Nanobody changes against a YgfJ family protein

The nanobody covered a surface of strands, helices and loops on a YgfJ family molybdenum hydroxylase accessory protein from Cyclobacteriaceae. Exposed hydrophobic side chains lay there among charged ones. All structures and binding effects described here were computed, and none was measured.

Target sequence: MDKFPIGIIILAAGGSLRLGQPKQLLAYEGKTLLENAINAGRESKAIDCVVVLGGNEEVIRKQLDLKHTWVISNPDWEKGMSASLRLGLKLLITKRSLDAVLLMLVDQPFVDATLLDKMMTKWVNNGKGIVACAYQNTLGVPAIFGKEYFPELLALSDAEGAKKVIYSHPLETMAIDFPLGIVDVDTQQDYEKLLRKS

Starting nanobody: QVQLAETGGGLVQPGGARTLSCAASESIGGNWLLGWYRQAPGKPRELVAEISSFGSTNYGDSLKGRFTISRDNAANTVNLQMNNLAPEDTALYYCNAKRFTDTGVDDYWGQGTQVTVSS

Structure prediction before any mutation:
Amino acid sequence: MDKFPIGIIILAAGGSLRLGQPKQLLAYEGKTLLENAINAGRESKAIDCVVVLGGNEEVIRKQLDLKHTWVISNPDWEKGMSASLRLGLKLLITKRSLDAVLLMLVDQPFVDATLLDKMMTKWVNNGKGIVACAYQNTLGVPAIFGKEYFPELLALSDAEGAKKVIYSHPLETMAIDFPLGIVDVDTQQDYEKLLRKS
Amino acid sequence: QVQLAETGGGLVQPGGARTLSCAASESIGGNWLLGWYRQAPGKPRELVAEISSFGSTNYGDSLKGRFTISRDNAANTVNLQMNNLAPEDTALYYCNAKRFTDTGVDDYWGQGTQVTVSS
Repeated sequence: MDKFPIGIIILAAGGSLRLGQPKQLLAYEGKTLLENAINAGRESKAIDCVVVLGGNEEVIRKQLDLKHTWVISNPDWEKGMSASLRLGLKLLITKRSLDAVLLMLVDQPFVDATLLDKMMTKWVNNGKGIVACAYQNTLGVPAIFGKEYFPELLALSDAEGAKKVIYSHPLETMAIDFPLGIVDVDTQQDYEKLLRKS
Repeated sequence: QVQLAETGGGLVQPGGARTLSCAASESIGGNWLLGWYRQAPGKPRELVAEISSFGSTNYGDSLKGRFTISRDNAANTVNLQMNNLAPEDTALYYCNAKRFTDTGVDDYWGQGTQVTVSS
């Protein structure tokens, strides 16, 4: 079984301020959200996977054994998600020659290896541009970017996000329907709703 | 700037073992990747092993199982345990530290320490 030359970046650097506790460590289905995201990446056909931490790093480091996946800290995590993306991408391309990266978050609990493999298969078979998830009349993460887009990702300002790259290339962007992608954990109420759905 | 000092090189008999150590001049944070590279005569420099501050490791091809990288946060060192050494392991071994920031990667190298495995 062949792995795709695609590396995964799991963005997990947020401070979880609205939630009031580290969302990375919230329990769901017997593991933390961070562990579930790592397992999704590791169970997928991606050739490599890295996690970017920042906020709550000390607590996460004490509670979880992370030696089995690549983890790096972003000391400037407060600048926003694009700073963490740039750092994760630099780590991946320093470690490995890749044809694409897949960007995912820790707070979308329904992202799993099945979705990731579907995205990677579509990317390989259909022009090798951008694959994005469609939910609630928008395109977003998880998303795959071919290596020709790495300079644009690295050039994002602190105020910009990966959506800017997606929407700048409509002819090279394919969508995968993922209606559960609208479910994310940002508040305690979001988490309580998630637990009722399980 | 970070300075890296390697120790532990020297002459080793085939089948032998050796530990290389690298001391960093300042504390290495969570955005640093530490590692060992080697360069045999007439060959390009190649990755031997690297380790994150969280203990994640990566090894060059065919080196896993014989070589083990570890770090000692209290001593601010990174170590390479090399077992079952063979003449093809003869090389100049370099300590490396990479600091990742959102704007770039800073790359620091030690002077290198020679490991020679007699044939």

Numbering runs sequentially along each chain, with no antibody scheme. Every change was made in the nanobody and compared with the baseline, the best design up to that point.

Trial 1 combined E50K, F100W and D102A. In CDR2, Glu50 lay against target Trp70. In CDR3, Phe100 nestled among target Ile72, Leu87, Lys90, Leu91 and Thr94, while Asp102 formed salt bridges with target Lys79 and Arg86. The result was a large predicted loss, with no reliable pose. Charge reversal, added bulk and the removal of the salt bridges could each have contributed.

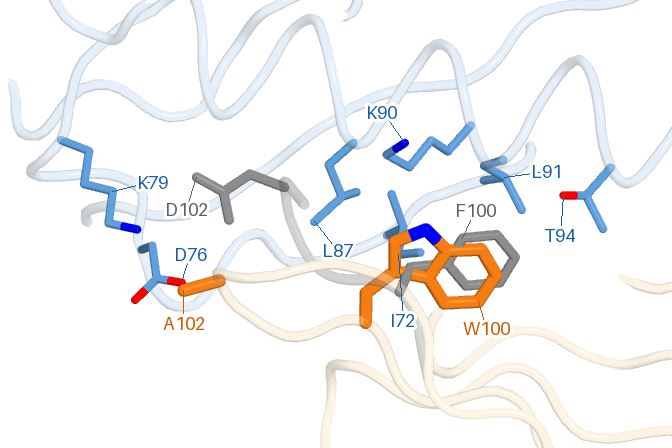
F100W and D102A on the baseline pose near target Ile72, Lys79 and Leu87, with old side chains gray, new ones orange and target residues blue. Here and below, any dashes link polar atoms that lie close in one sampled model; the text counts only contacts that most of the models share.

Trial 2 made N31T, F54Y and T57P. Asn31 in CDR1 rested on target Pro75. In CDR2, Phe54 contacted target Leu53, Glu57, Arg61, Leu66, Val71 and Ile72, and Thr57 grazed Lys67 and Trp70. A large predicted loss followed, and the complex could not be modelled confidently. A hydroxyl in a largely hydrophobic site or a proline restricting the backbone might have been costly, but neither was tested alone.

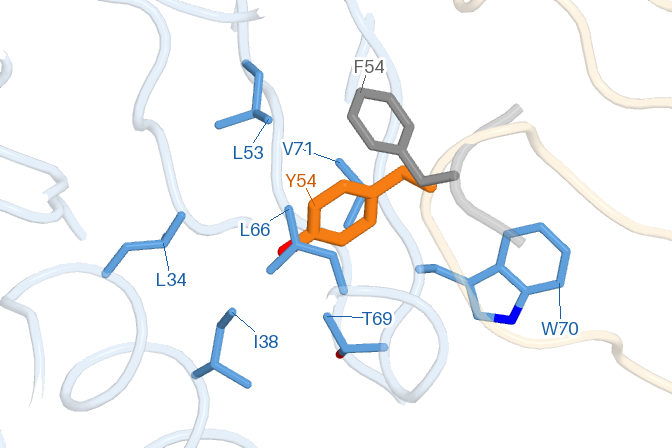
F54Y on the baseline pose, near target Leu53, Leu66 and Val71.

Trial 3 tested S52T, at a CDR2 serine touching target Trp70. Predicted binding was essentially unchanged, and the baseline stayed. Threonine kept the contact, so its extra methyl apparently fitted without adding anything useful.

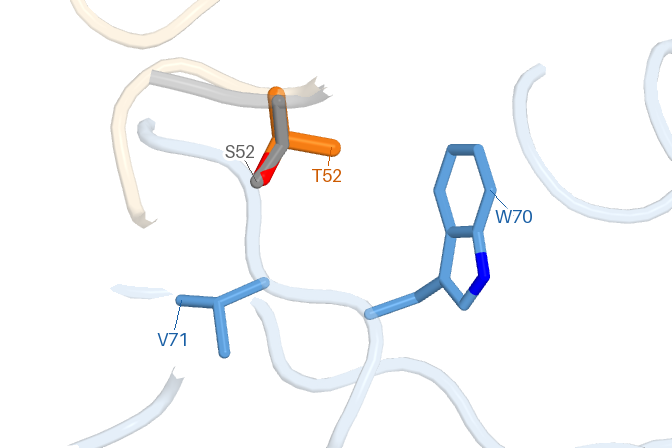
S52T beside target Trp70 and Val71.

In trial 4, N31S shortened the side chain resting on target Pro75. This brought a predicted loss. Serine only brushed target Ile72, Ser73 and Pro75, and nanobody Val105 lost its contact with target Lys90. Serine was probably too short to support this part of the interface.

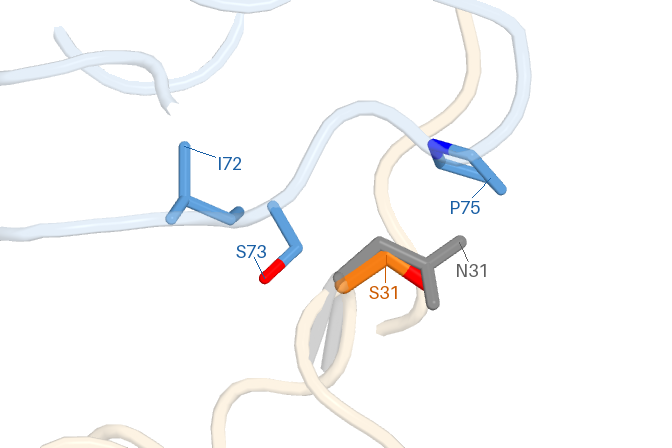
N31S with target Ile72, Ser73 and Pro75.

Trial 5 joined N31R, G55V and N58D. Asn31 met target Pro75, while in CDR2 Gly55 skimmed target Lys67 and Asn58 leaned on Trp70. The predicted loss was large, and no dependable pose emerged. The effects of two new charges and a branched residue in place of glycine could not be separated.

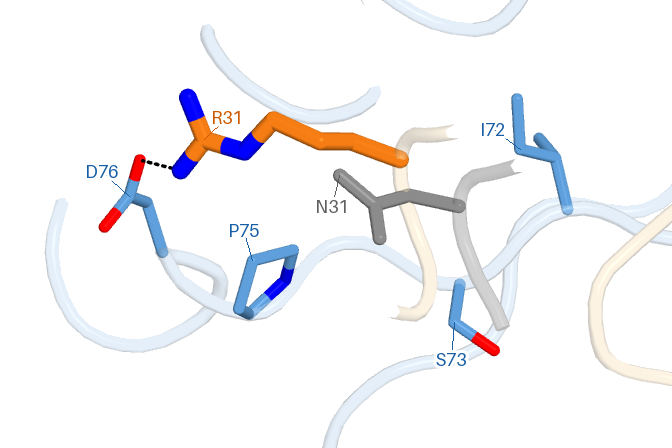
N31R near target Ser73, Pro75 and Asp76.

Trial 6 lengthened an acidic side chain with D102E. Besides its salt bridges, Asp102 touched target Ala83, made a backbone hydrogen bond with Arg86, and sat near the like charges of Asp76 and Asp158. Although the charge was preserved, the change gave a large predicted loss, leaving the pose uncertain. The extra methylene may have pushed the carboxylate away from its partners or toward the target's acids.

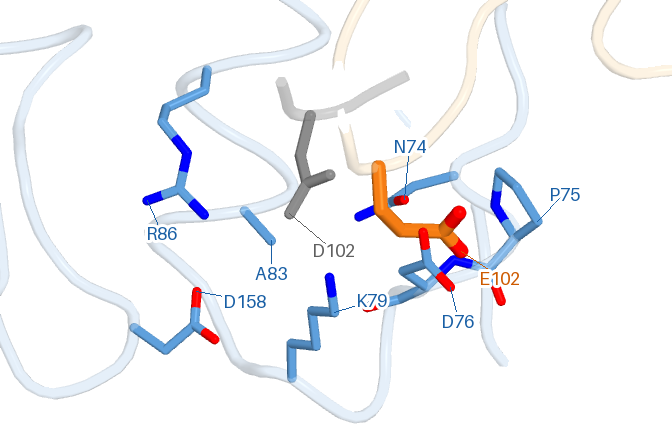
D102E on the baseline pose, among target Asp76, Lys79, Arg86 and Asp158.

Trial 7 introduced G30S in CDR1, where glycine shared a backbone-to-backbone hydrogen bond with target Ser73. It produced a predicted gain and entered the baseline. Serine retained that bond and added one to target Glu57. A hydroxyl donating to a nearby carboxylate was the likely benefit.

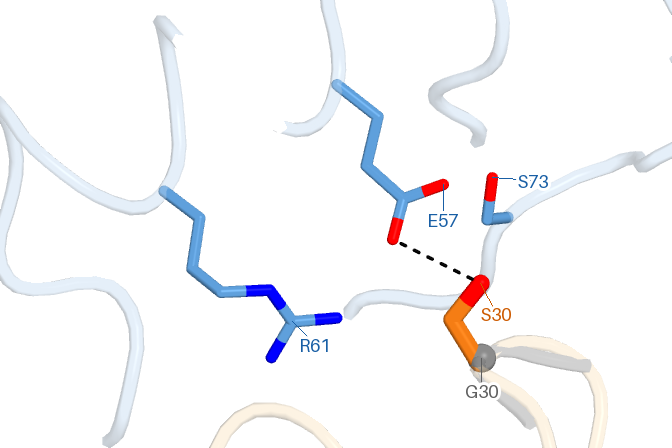
G30S with target Glu57, Arg61 and Ser73.

Trial 8 grouped I28V, S30G and S53A. Ile28 in CDR1 had no steady target contact, Ser30 bonded to target Glu57 and Ser73, and Ser53 in CDR2 made a backbone hydrogen bond with target Arg61. Together they caused a large predicted loss, without a trustworthy pose. Returning to glycine removed the hydroxyl that had just helped, though that need not have explained the whole decline.

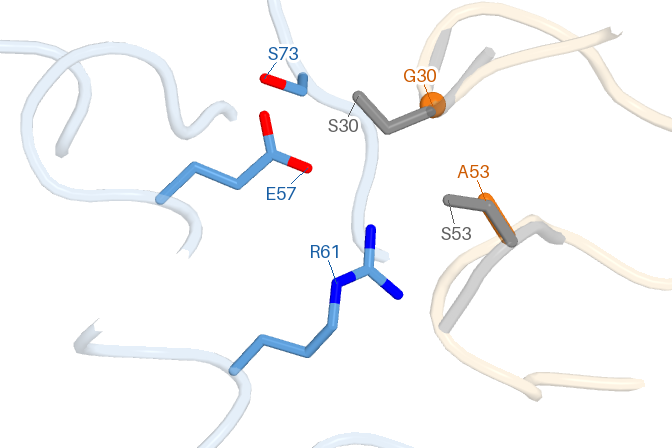
S30G and S53A on the baseline pose, near target Glu57, Arg61 and Ser73.

Trial 9 applied E50T to the glutamate lying against target Trp70. It ended in a large predicted loss, with the nanobody's placement unresolved. Glutamate's reach or its negative charge may have mattered, and both threonine and the lysine of trial 1 lacked that charge.

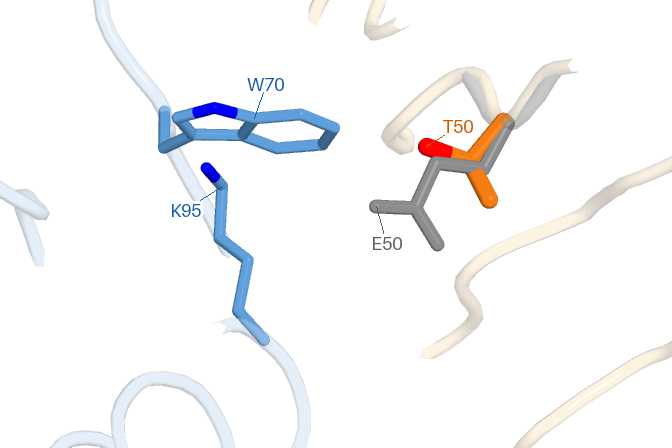
E50T on the baseline pose, with target Trp70 and Lys95.

Trial 10 made G104S in CDR3, where glycine had only glancing contact with target Lys90. A predicted gain resulted, and the change was carried forward alongside G30S. Serine touched Lys90 just as lightly, so the contacts offered no explanation. It may have steadied the loop by reducing backbone freedom.

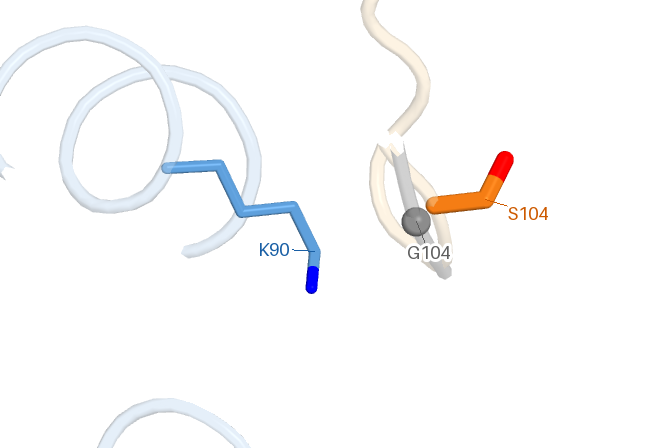
G104S beside target Lys90.

Trial 11 examined L33S, at a CDR1 leucine packed against target Trp70. The models showed a large predicted loss and settled on no convincing pose. A small polar side chain probably could not replace leucine's hydrophobic cover over the indole ring.

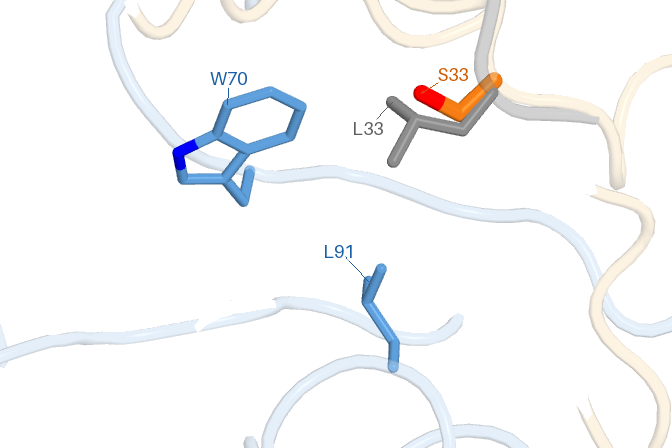
L33S on the baseline pose, near target Trp70 and Leu91.

Trial 12 isolated S53A. Ser53 made hydrogen bonds to target Arg61, one involving the backbone. Removing its hydroxyl meant a large predicted loss. Alanine held no steady target contact, nanobody Ser52 and Asn58 came away from target Trp70, and Phe100 lost target Leu87. The hydroxyl seemed to help position the wider interface, and its removal could also have accounted for trial 8.

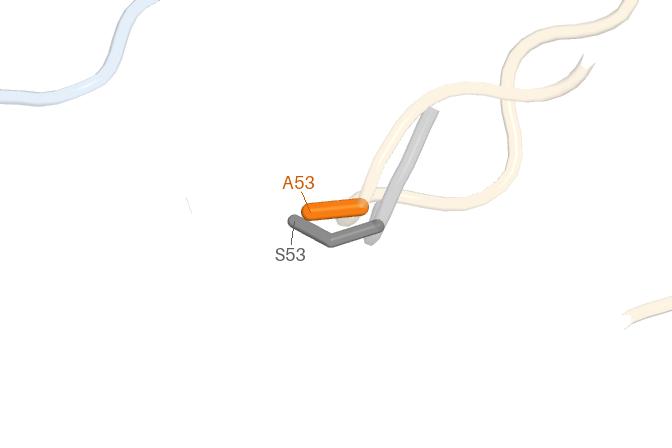
S53A, with the baseline nanobody laid onto the variant's pose.

In trial 13, F100E replaced the ring lying among target Ile72, Leu87, Lys90, Leu91 and Thr94. A large predicted loss came with it, and no pose was credible. Even with Lys90 nearby, a carboxylate was probably ill suited to this mostly nonpolar patch.

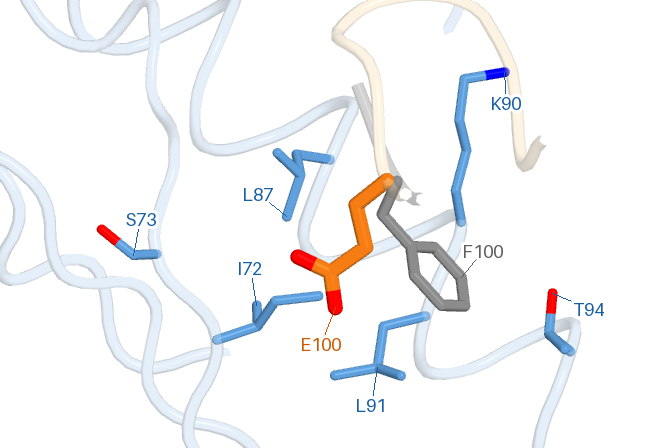
F100E on the baseline pose, among target Ile72, Leu87, Lys90 and Leu91.

Trial 14 tested S56T in CDR2. Ser56 lay against target Lys67 and Trp70 and hydrogen-bonded to the backbone of Thr69. The outcome was a large predicted loss, with no secure pose. Threonine still offered a hydroxyl, but its methyl may have crowded the site or turned that group away.

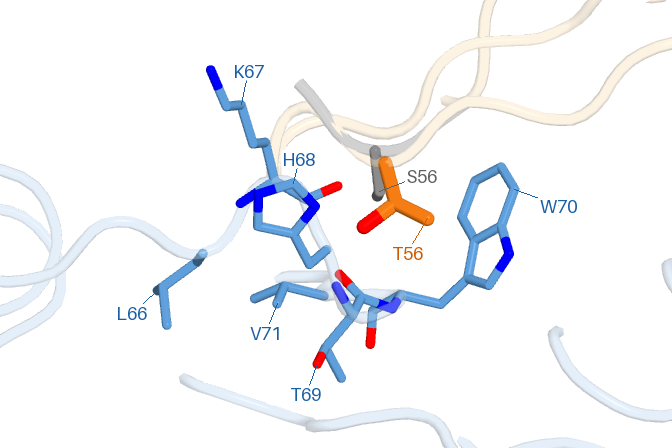
S56T on the baseline pose, near target Lys67, Thr69 and Trp70.

Trial 15 combined I28V, L33I and G55Y. Ile28 lacked a steady target contact, Leu33 covered target Trp70, and Gly55 grazed target Lys67. The set delivered a predicted gain, and all three changes were kept. Ile33 reached target Ile72 as well as Trp70, whereas Val28 still made no steady contact and Tyr55 only brushed Lys67. Broader hydrophobic packing was a plausible reason, though no single change could be credited.

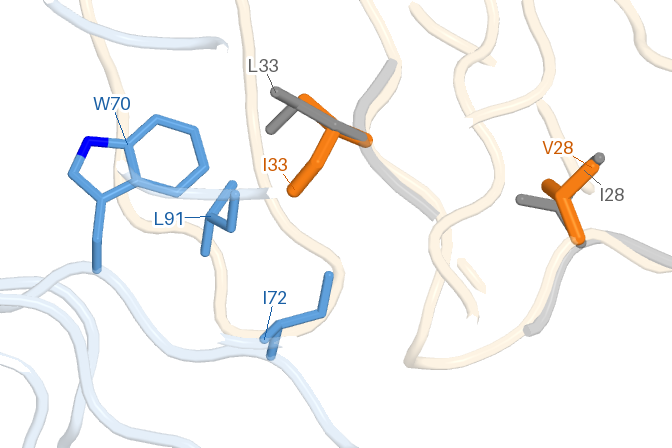
L33I and I28V, with target Trp70, Ile72 and Leu91.

The best design carried I28V, G30S, L33I, G55Y and G104S. It showed a large predicted gain over the start, with a confidently modelled interface.

Final nanobody: QVQLAETGGGLVQPGGARTLSCAASESVGSNWILGWYRQAPGKPRELVAEISSFYSTNYGDSLKGRFTISRDNAANTVNLQMNNLAPEDTALYYCNAKRFTDTSVDDYWGQGTQVTVSS

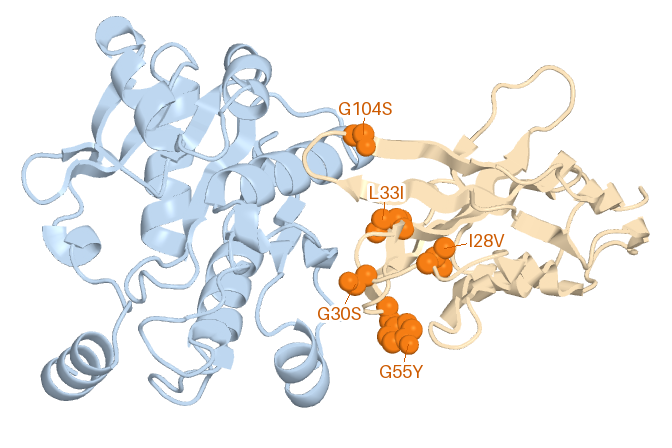
The final complex, with the target pale blue, the nanobody pale orange and side chains differing from the start as orange spheres.

Against this target, the predictions favored hydrophobic packing framed by closely fitted polar groups. Nanobody Phe54 and Phe100 made the broadest contacts, although Phe54 was never changed alone. Leucine or isoleucine at 33 covered target Trp70, together with Glu50, Asn58 and serine or threonine at 52. The favored polar contacts were serines at 30, 53 and 56 for target Glu57, Arg61 and the Thr69 backbone, Asn31 against Pro75, and a short acid at 102 for Lys79 and Arg86. Serine was also preferred at 104, for unclear reasons.

The predictions argued against shrinking 31, 33 or 50, putting an acid at 100, or removing the hydroxyl at 53. At 56 and 102, even one added carbon brought a large predicted loss.